# Changes to a nanobody against an Elizabethkingia DUF4286 protein

The nanobody covered a helical stretch of the target, a neighbouring strand and the loop between them. This surface has a hydrophobic middle of leucine, methionine and isoleucine, with several glutamates around it. The target was a DUF4286 domain-containing protein from Elizabethkingia, possibly represented here by a single domain.

Target sequence: MSVLSVTFHVESKVQPQWYDFLEKEFPGLIENLYDLEKYIFSEVSSSYIDEGKNYNLLMIFGDHEIRAGFLLNEMQNLSEIIHGKFSQEEVMIFITELNPITKKL

Starting nanobody (VHH): QVQLVESGGGLVQAGGSLRLSCAASESSGKIYYLGWFRQAPGPEREFVATIKIIDGSTYYRNSVKGRFTISRDNAKNTVYLQMNNMKPEDTAVYYCAALVLHSNYGRASFFYWGQGTQVTVSS

Modelled complex:
């Protein structure tokens, strides 16, 4: 079991366009990702950020090899699609690999 | 910015071997993954192989396991793809690709890739 945590920081000025993207395009993009067993997409709760918002895509893979291949292909492609609509300053992407130590599902 | 320069492409007969190399330029970020994807006419691009720079772990697409080997130069941000027992279906443009973590804004993640090198496998 391998986990990928992807955080999107979205600037306030593009928030309406980001909501439109989340409503109209993002569900189709996520459902077309190969080798993805499960995911949770969430708005990050923060008490200190008045500028912009963070969103997290938490993804579960069968093993480290599937996750690595996903990063170099599917996540790269998703990043290209997002940055075709938003500049890298408007939507910043932060990728973290998580290796589970314990789990209860 | 990271620049990636591929070399070693060309024409090879089926059953033959070819070695690709990819040199990554200096950058303000830290290269996290360095590897290869390929694009053939018609099909979508596909992952081939990658190496995680910090620990040297290697990962492969199933269809190339046992035929292709990815390795790195320990002193450089350079990776090699040794392609053995090549088949006509390996014909594609091969792109070196990197995932880079930049230290500003909490290690923002960026993908880079080169211009590609043609690999053609004749029957």
């Amino acid at each position: 079991m391998s986990v990928l945590s992807v955080t999107f920081h979205v600037e306030s000025k593009v928030q309406p366009q980001w909501y439109d993207f989340l409503e109209k395009e993002f569900p189709g993009l996520i459902e077309n990702l190969y080798d993805l067993e499960k995911y949770i997409f969430s708005e990050v709760s923060s008490s200190y950020i008045d500028e912009g918002k963070n969103y997290n895509l938490l993804m579960i893979f069968g093993d480290h090899e599937i996750r690595a291949g996903f990063l170099l292909n599917e996540m790269q492609n998703l990043s290209e699609i997002i940055h075709g609509k938003f500049s890298q300053e408007e939507v910043m992407i932060f990728i973290t690999e998580l290796n589970p130590i314990t789990k209860k599902l | 910015q990271v620049q990636l320069v591929e070399s070693g492409g060309g024409l090879v007969q089926a059953g033959g071997s070819l070695r690709l190399s990819c040199a990554a330029s200096e950058s303000s970020g830290k290269i996290y993954y360095l590897g290869w994807f390929r694009q053939a006419p018609g099909p979508e691009r596909e992952f081939v192989a990658t190496i995680k720079i910090i620990d040297g772990s290697t990962y492969y697409r199933n269809s190339v396991k046992g035929r292709f080997t990815i390795s790195r130069d320990n002193a450089k941000n350079t990776v090699y793809l040794q392609m053995n027992n090549m088949k006509p279906e390996d014909t594609a443009v091969y792109y070196c690709a990197a995932l880079v973590l930049h230290s500003n804004y909490g290690r923002a993640s960026f993908f880079y890739w080169g211009q590609g090198t043609q690999v053609t496998v004749s029957s």

All structures and effects on binding here were computed predictions, not measurements. Numbering runs sequentially along each chain rather than following an antibody scheme.

At the start, binder Y33, F47, Y59, L99 and F111 lay along the target's helical stretch, while CDR3 residues Y105, A108 and S109 met the strand. Each variant was built on the current lead, initially the starting nanobody, and compared with it. Every change was in the binder.

## T50→L, Y59→N, S109→I

The predicted effect of T50→L, Y59→N and S109→I on binding was strongly negative. No reliable pose emerged, so the new contacts were unknown. In CDR2, T50 had only grazed target A68 and L72, while Y59 had rested on target H64, E65 and A68, a span that asparagine is probably too short to cover. Isoleucine also lacked the hydroxyl with which S109 had bonded to the target's I95 backbone.

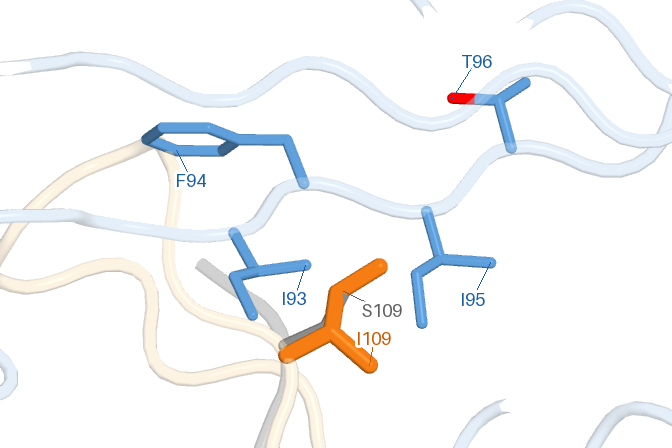
S109→I, laid onto the lead's pose near target I93, F94 and I95, with the old side chain gray, the new one orange and target residues blue. These views use one predicted model apiece and draw its polar contacts as dashes; the text counts only contacts that most of the models share.

## Y59→L, A108→M, S109→M

In the modelled complex, Y59→L, A108→M and S109→M sharply reduced affinity. M108 added target M92 to its F94 contact, and M109 packed against target I93 and I95 but gave up serine's hydrogen bond. L59 reached only target E65. The pose shifted, loosening binder Y33 from target E97 and binder F47 from target L72, so gains on the strand came with losses elsewhere.

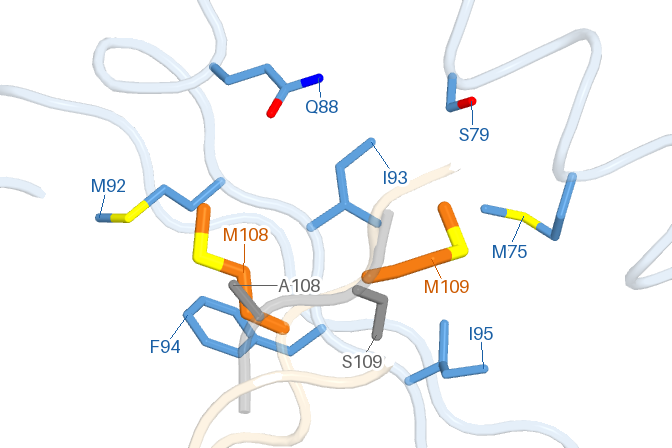
S109→M and A108→M beside target M92, I93, F94 and I95.

## K52→N, L99→E, Y105→K

With K52→N, L99→E and Y105→K, we expected far weaker binding than the current lead's. The complex could not be modelled with confidence. Asparagine could not replace K52's salt bridge to target E97, and charged side chains took over positions that had touched target L71 and M92. Placing glutamate against a leucine was plausibly costly, since a carboxylate resists losing its water.

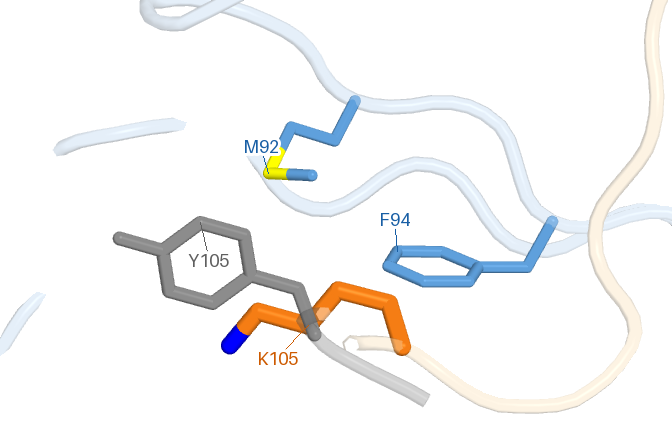
Y105→K, laid onto the lead's pose near target M92 and F94.

## Y32→N, T50→E, S109→Y

Y32→N, T50→E and S109→Y seemed highly unfavorable to predicted binding, and gave no dependable pose. Y32 in CDR1 had both packed and hydrogen-bonded against target E97. Besides removing that ring, the variant put a charge near target L72 and a bulky ring where the backbones of binder and target met. Any of these could have been responsible.

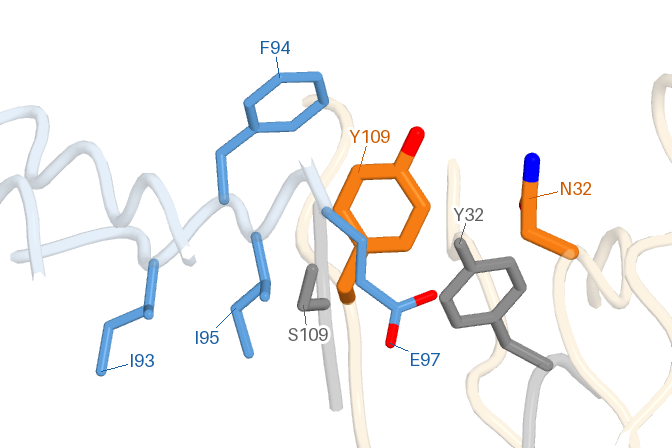
S109→Y and Y32→N with target I93, F94, I95 and E97.

## A97→S, A108→W, F110→S

The computed effect of A97→S, A108→W and F110→S was negative. W108 covered target M92 as well as F94, but S110 only brushed target Q88, against which phenylalanine had packed. S97 lost alanine's faint contact with target L72 and Q76. The larger ring on the strand apparently did not offset the two polar replacements.

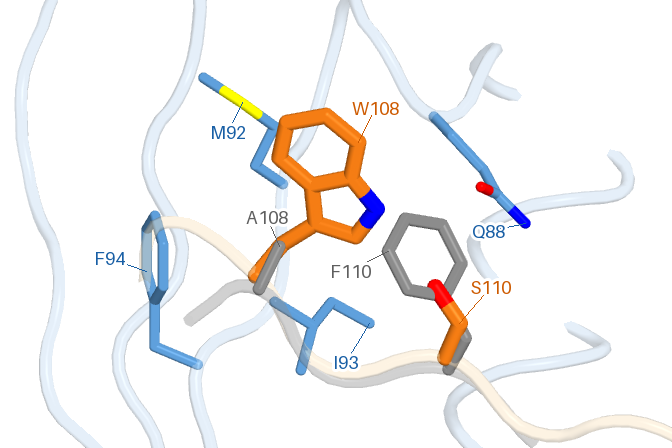
A108→W and F110→S near target Q88, M92 and F94.

## Y59→F, L99→I, F111→Y

Y59→F, L99→I and F111→Y made a variant with much lower predicted affinity. Although each change was chemically conservative, no convincing pose remained. Position 59 lost a hydroxyl, and the side chain facing target L71 changed its branching. F111, nestled among target M75, Q76, S79 and I95, gained a hydroxyl that this partly hydrophobic site may not have accommodated.

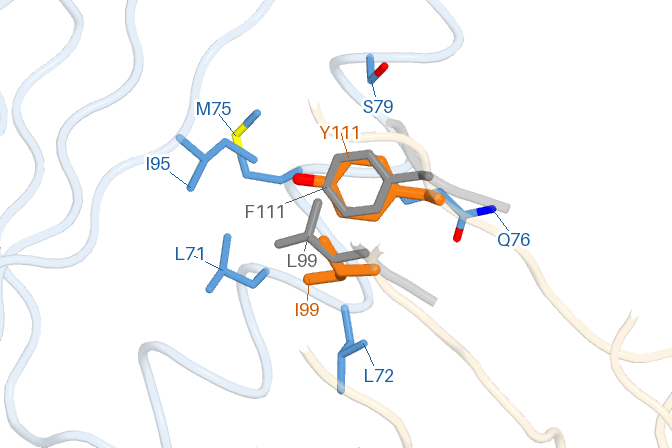
F111→Y and L99→I among target L71, M75, Q76, S79 and I95.

## Y59→V, Y105→Q, F110→E

For Y59→V, Y105→Q and F110→E, we expected weaker binding than the current lead's. Each change removed an aromatic ring and the packing that went with it: V59 kept only target A68, Q105 left target M92, and E110 scarcely reached target Q88. Binder L101 picked up target I95 as binder F111 lost it.

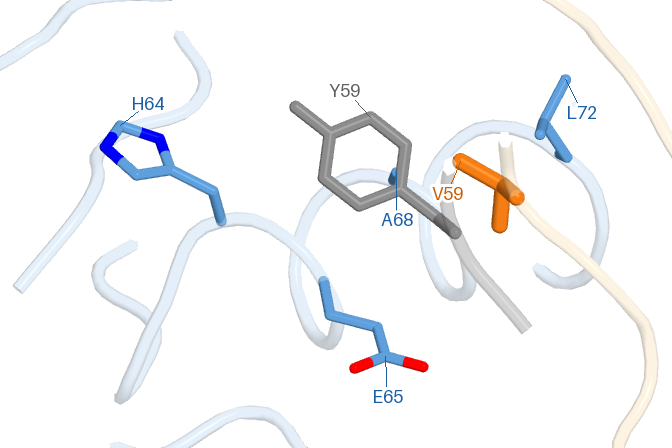
Y59→V facing target H64, E65 and A68.

## L101→F, S109→A, F111→H

Placed in the current lead, L101→F, S109→A and F111→H appeared very unfavorable to modelled binding. F101 packed against target I95, and A109 kept the backbone pairing with target I93. H111 hydrogen-bonded to the target's L71 backbone but, of phenylalanine's partners, retained only target Q76. In the framework, binder F37 gained target N73 while binder R45 lost its salt bridge to target E80. The new polar bond seemed a poor trade for broad packing.

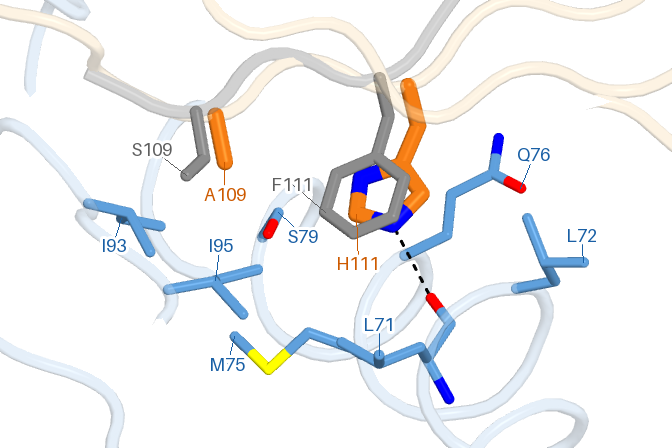
F111→H and S109→A with target L71, M75, Q76, I93 and I95.

## Y33→N, Y59→S, F110→M

Y33→N, Y59→S and F110→M had a large negative effect on predicted binding, leaving the binder without a trustworthy pose. Y33 in CDR1 had linked helix and strand, covering target A68, L71 and L72 while hydrogen-bonding to target E97. Asparagine could hardly do both jobs, and the rings facing target H64 and Q88 disappeared at the same time.

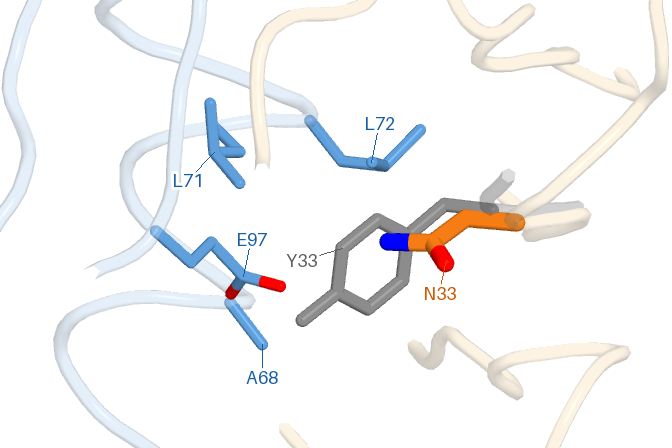
Y33→N, laid onto the lead's pose near target A68, L71, L72 and E97.

## Y33→R, L99→F, G106→S

The Y33→R, L99→F and G106→S variant was computed to lose much of its affinity, and its placement was uncertain. Arginine might have paired with target E97, but it would have replaced a ring against the target's leucines with a charged group. F99 added bulk beside target L71, and S106 added a side chain where glycine had skimmed target F94.

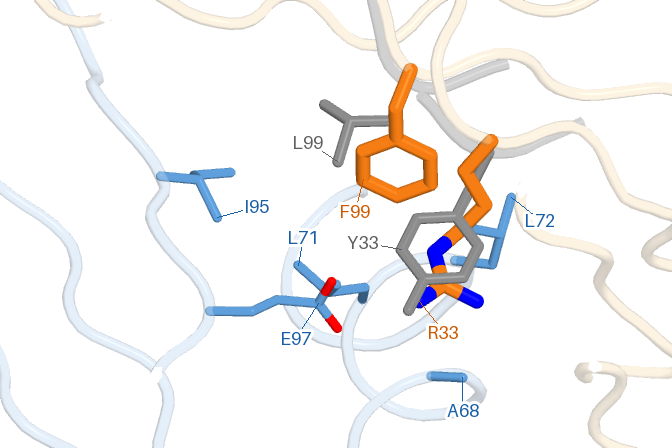
Y33→R and L99→F, laid onto the lead's pose near target L71, L72 and E97.

## L99→I, Y105→R, S109→V

For L99→I, Y105→R and S109→V, we expected stronger binding than the current lead's, and all three were carried forward. R105 exchanged packing on target M92 for a salt bridge to target E89 in the loop. V109 gave up serine's hydrogen bond but kept the backbone pairing with target I93 and packed on both I93 and I95. Valine's compact, branched shape is generally well suited to strands. I99 stayed on target L71.

Elsewhere, binder A97 gained target L72, and binder K52 moved clear of the like-charged target R67. Binder Y33 lost target L72, and binder F111 lost target I95. No change could be credited alone, but L99→I had evidently not been enough by itself to spoil the earlier variant containing it.

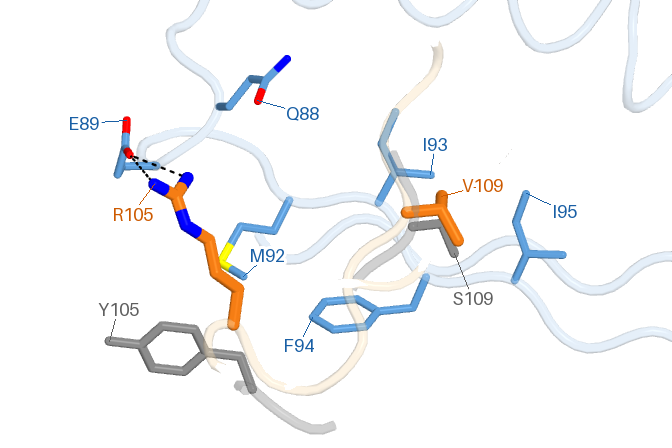
S109→V and Y105→R beside target E89, M92, I93 and I95.

## G35→A, T58→Y, G106→R

G35→A, T58→Y and G106→R seemed strongly unfavorable to predicted binding. A35 and binder F37 gained packing on target L72, but neither Y58 nor R106 found a lasting partner. Binder F47 lost target G69, binder A97 lost target L72, and the backbone hydrogen bond from binder Y60 to target E65 broke. Binder K52 again approached target R67. The added bulk may have unsettled the fit along the helix.

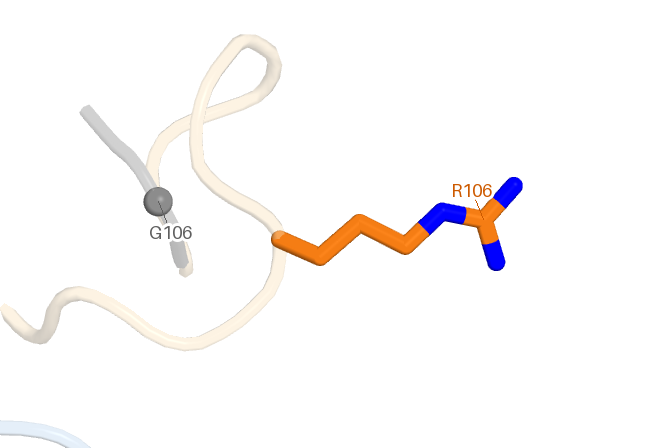
G106→R, with the earlier binder laid onto the variant's pose and no target residue near enough to draw.

## Y32→W, I54→S, F110→L

The predicted effect of Y32→W, I54→S and F110→L was positive, and this variant became the current lead. W32 traded tyrosine's hydrogen bond to target E97 for packing across target L71, I95 and E97, its larger ring spanning helix and strand. L110 maintained contact with target Q88, and position 54 had no consistent partner before or after.

Binder F37 also gained target Q76, binder R105 reached target M92, and binder F111 recovered target I95. Tryptophan was the likeliest contributor, though it was not tested alone.

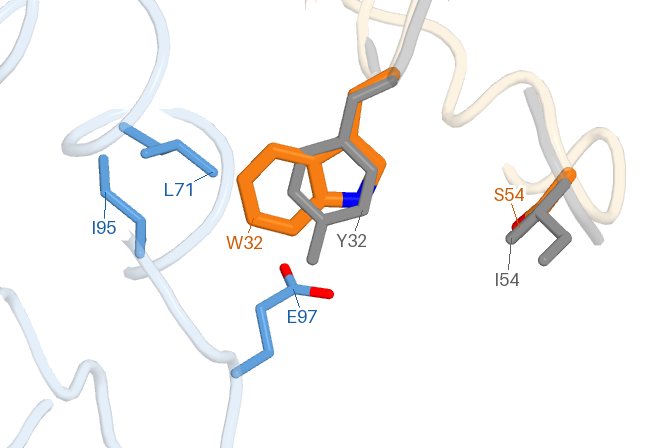
Y32→W and I54→S, shown with target L71, I95 and E97.

## Y59→L, A97→V, V109→K

Y59→L, A97→V and V109→K greatly reduced modelled affinity, and no pose could be trusted. Leucine at 59 had earlier covered less of the helix than tyrosine. Valine at 97 may have crowded target L72, which alanine already touched, and lysine at 109 brought a charge to the hydrophobic contact with target I95.

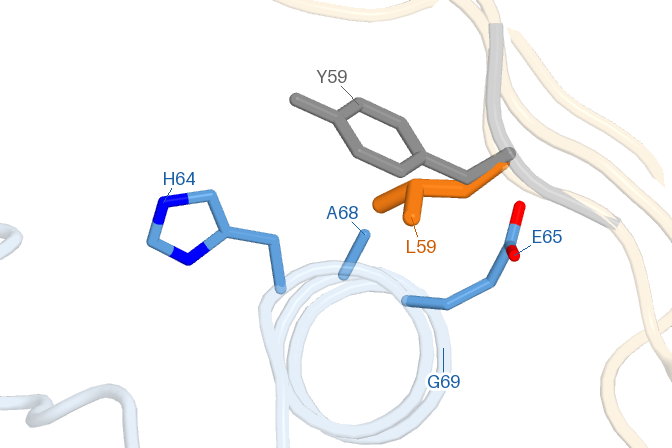
Y59→L, laid onto the lead's pose near target H64, E65 and A68.

## I99→W, R105→H, F111→N

We expected I99→W, R105→H and F111→N to bind far more weakly than the current lead. No firm pose was found. Tryptophan was probably too large for isoleucine's place against target L71 and L72. Histidine, shorter and mostly neutral, was unlikely to preserve the salt bridge to target E89, and asparagine offered little of F111's nonpolar surface.

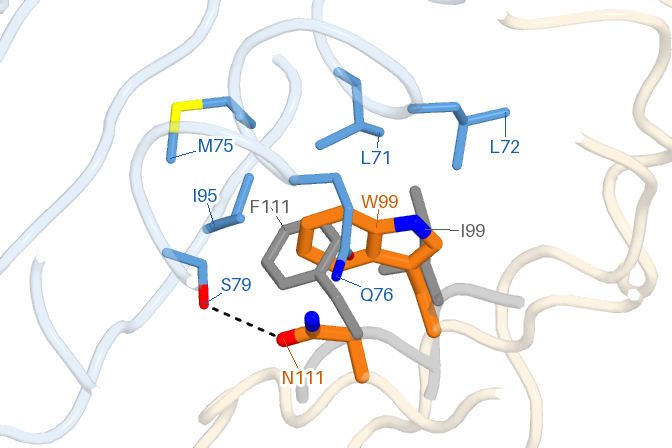
F111→N and I99→W among target L71, L72, M75, Q76 and I95.

## I99→K, L110→Y, F111→W

I99→K, L110→Y and F111→W looked very unfavorable to computed binding, with no settled arrangement of the two chains. Lysine put a charge against target L71 and L72, while the other changes enlarged adjacent CDR3 side chains facing target Q88 and the M75 patch. Charge burial and crowding were both plausible causes.

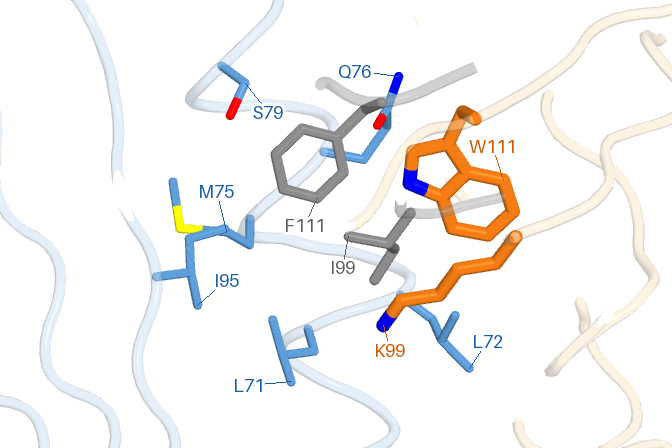
F111→W and I99→K with target L71, L72, M75, S79 and I95.

## Y33→F, G35→M, Y59→E

The effect of Y33→F, G35→M and Y59→E on binding was predicted to be severely negative. The pose was too uncertain to give contacts. Phenylalanine could not make Y33's hydrogen bond to target E97, methionine added bulk close to target L72, and glutamate at 59 would have faced the like-charged target E65.

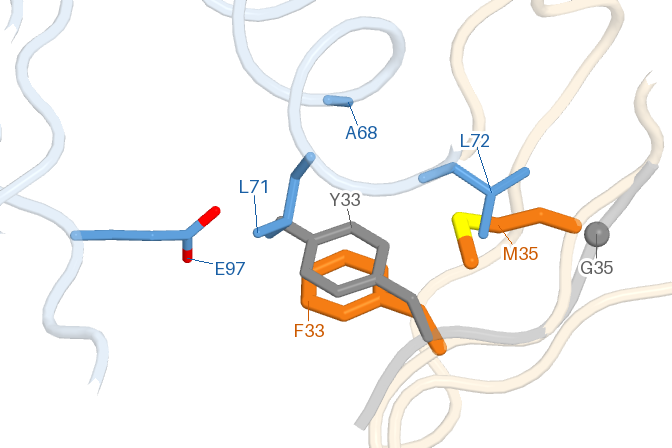
Y33→F and G35→M, laid onto the lead's pose near target L71, L72 and E97.

## S28→T, A108→Q, F111→Y

S28→T, A108→Q and F111→Y markedly lowered predicted affinity. T28, like serine, made no stable contact, and Q108 kept alanine's partners, target M92 and F94. Y111 hydrogen-bonded to the target's L71 backbone but lost target M75 and I95, much as histidine had, making it the main suspect. Binder F37 moved from target Q76 to L72, binder Y33 lost packing on target E97, and a backbone hydrogen bond between binder R45 and target N73 disappeared.

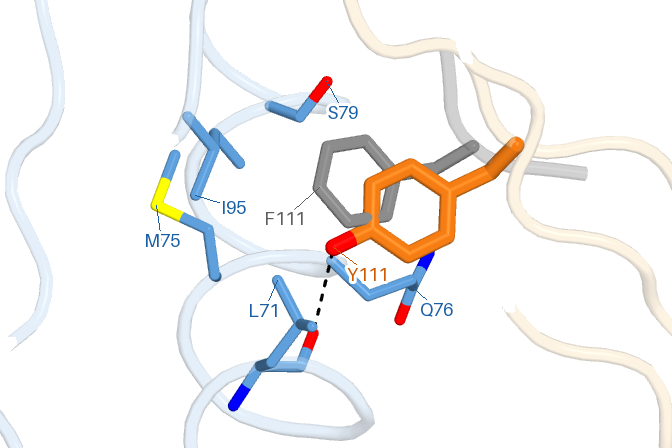
F111→Y beside target L71, M75, Q76, S79 and I95.

## Y33→F, Y59→F, G106→T

With Y33→F, Y59→F and G106→T, we expected much weaker binding than the current lead's. Both rings remained, yet no reliable pose did. The lost bond from Y33 to target E97 and the new bulk near target F94 were possible causes. Y59 had shown no hydrogen bond, so its contacts did not explain why its hydroxyl would matter.

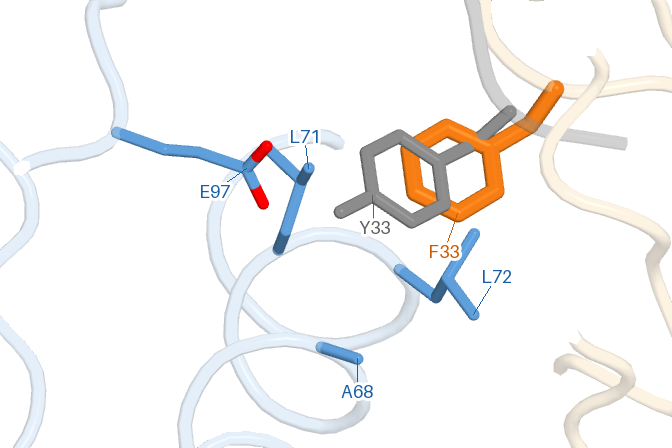
Y33→F beside target A68, L71, L72 and E97.

## The resulting design

The best design overall carried Y32→W, I54→S, L99→I, Y105→R, S109→V and F110→L. It was predicted to bind better than the starting nanobody, with a confidently modelled interface.

Final sequence: QVQLVESGGGLVQAGGSLRLSCAASESSGKIWYLGWFRQAPGPEREFVATIKISDGSTYYRNSVKGRFTISRDNAKNTVYLQMNNMKPEDTAVYYCAAIVLHSNRGRAVLFYWGQGTQVTVSS

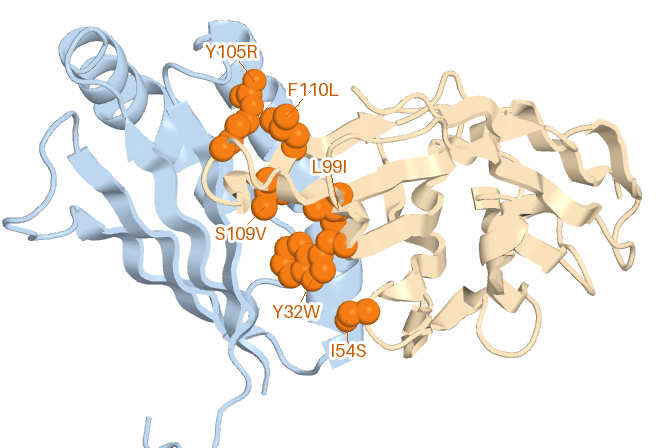
The whole final complex, with the target pale blue, the binder pale orange and the side chains that differ from the start as orange spheres.

## What this target wants from a binder

The predictions favored well-fitted nonpolar side chains over the target's L71, L72, M75 and I95. Binder W32, I99 and F111 supplied these, supported by F47 and small residues at 50 and 97. Every variant that replaced F111, Y33 or Y59 fared worse, although always alongside other changes. Y33 combined packing with a hydrogen bond to target E97, and Y59 covered target H64, E65 and A68.

Along the strand, the models favored backbone pairing between binder 109 and target I93. Valine served there, whereas variants with alanine, isoleucine or larger residues did poorly. Alanine at 108 and leucine at 110 were sufficient against target F94 and Q88. Positive charges suited the acidic rim, where binder K52, K65 and R105 paired with target E97, E65 and E89, respectively.

The predictions argued against charges on the hydrophobic middle, extra bulk at binder 35, 50, 99 and 106, and trading F111's packing for a hydrogen bond. Because changes came in groups, these preferences remain inferences.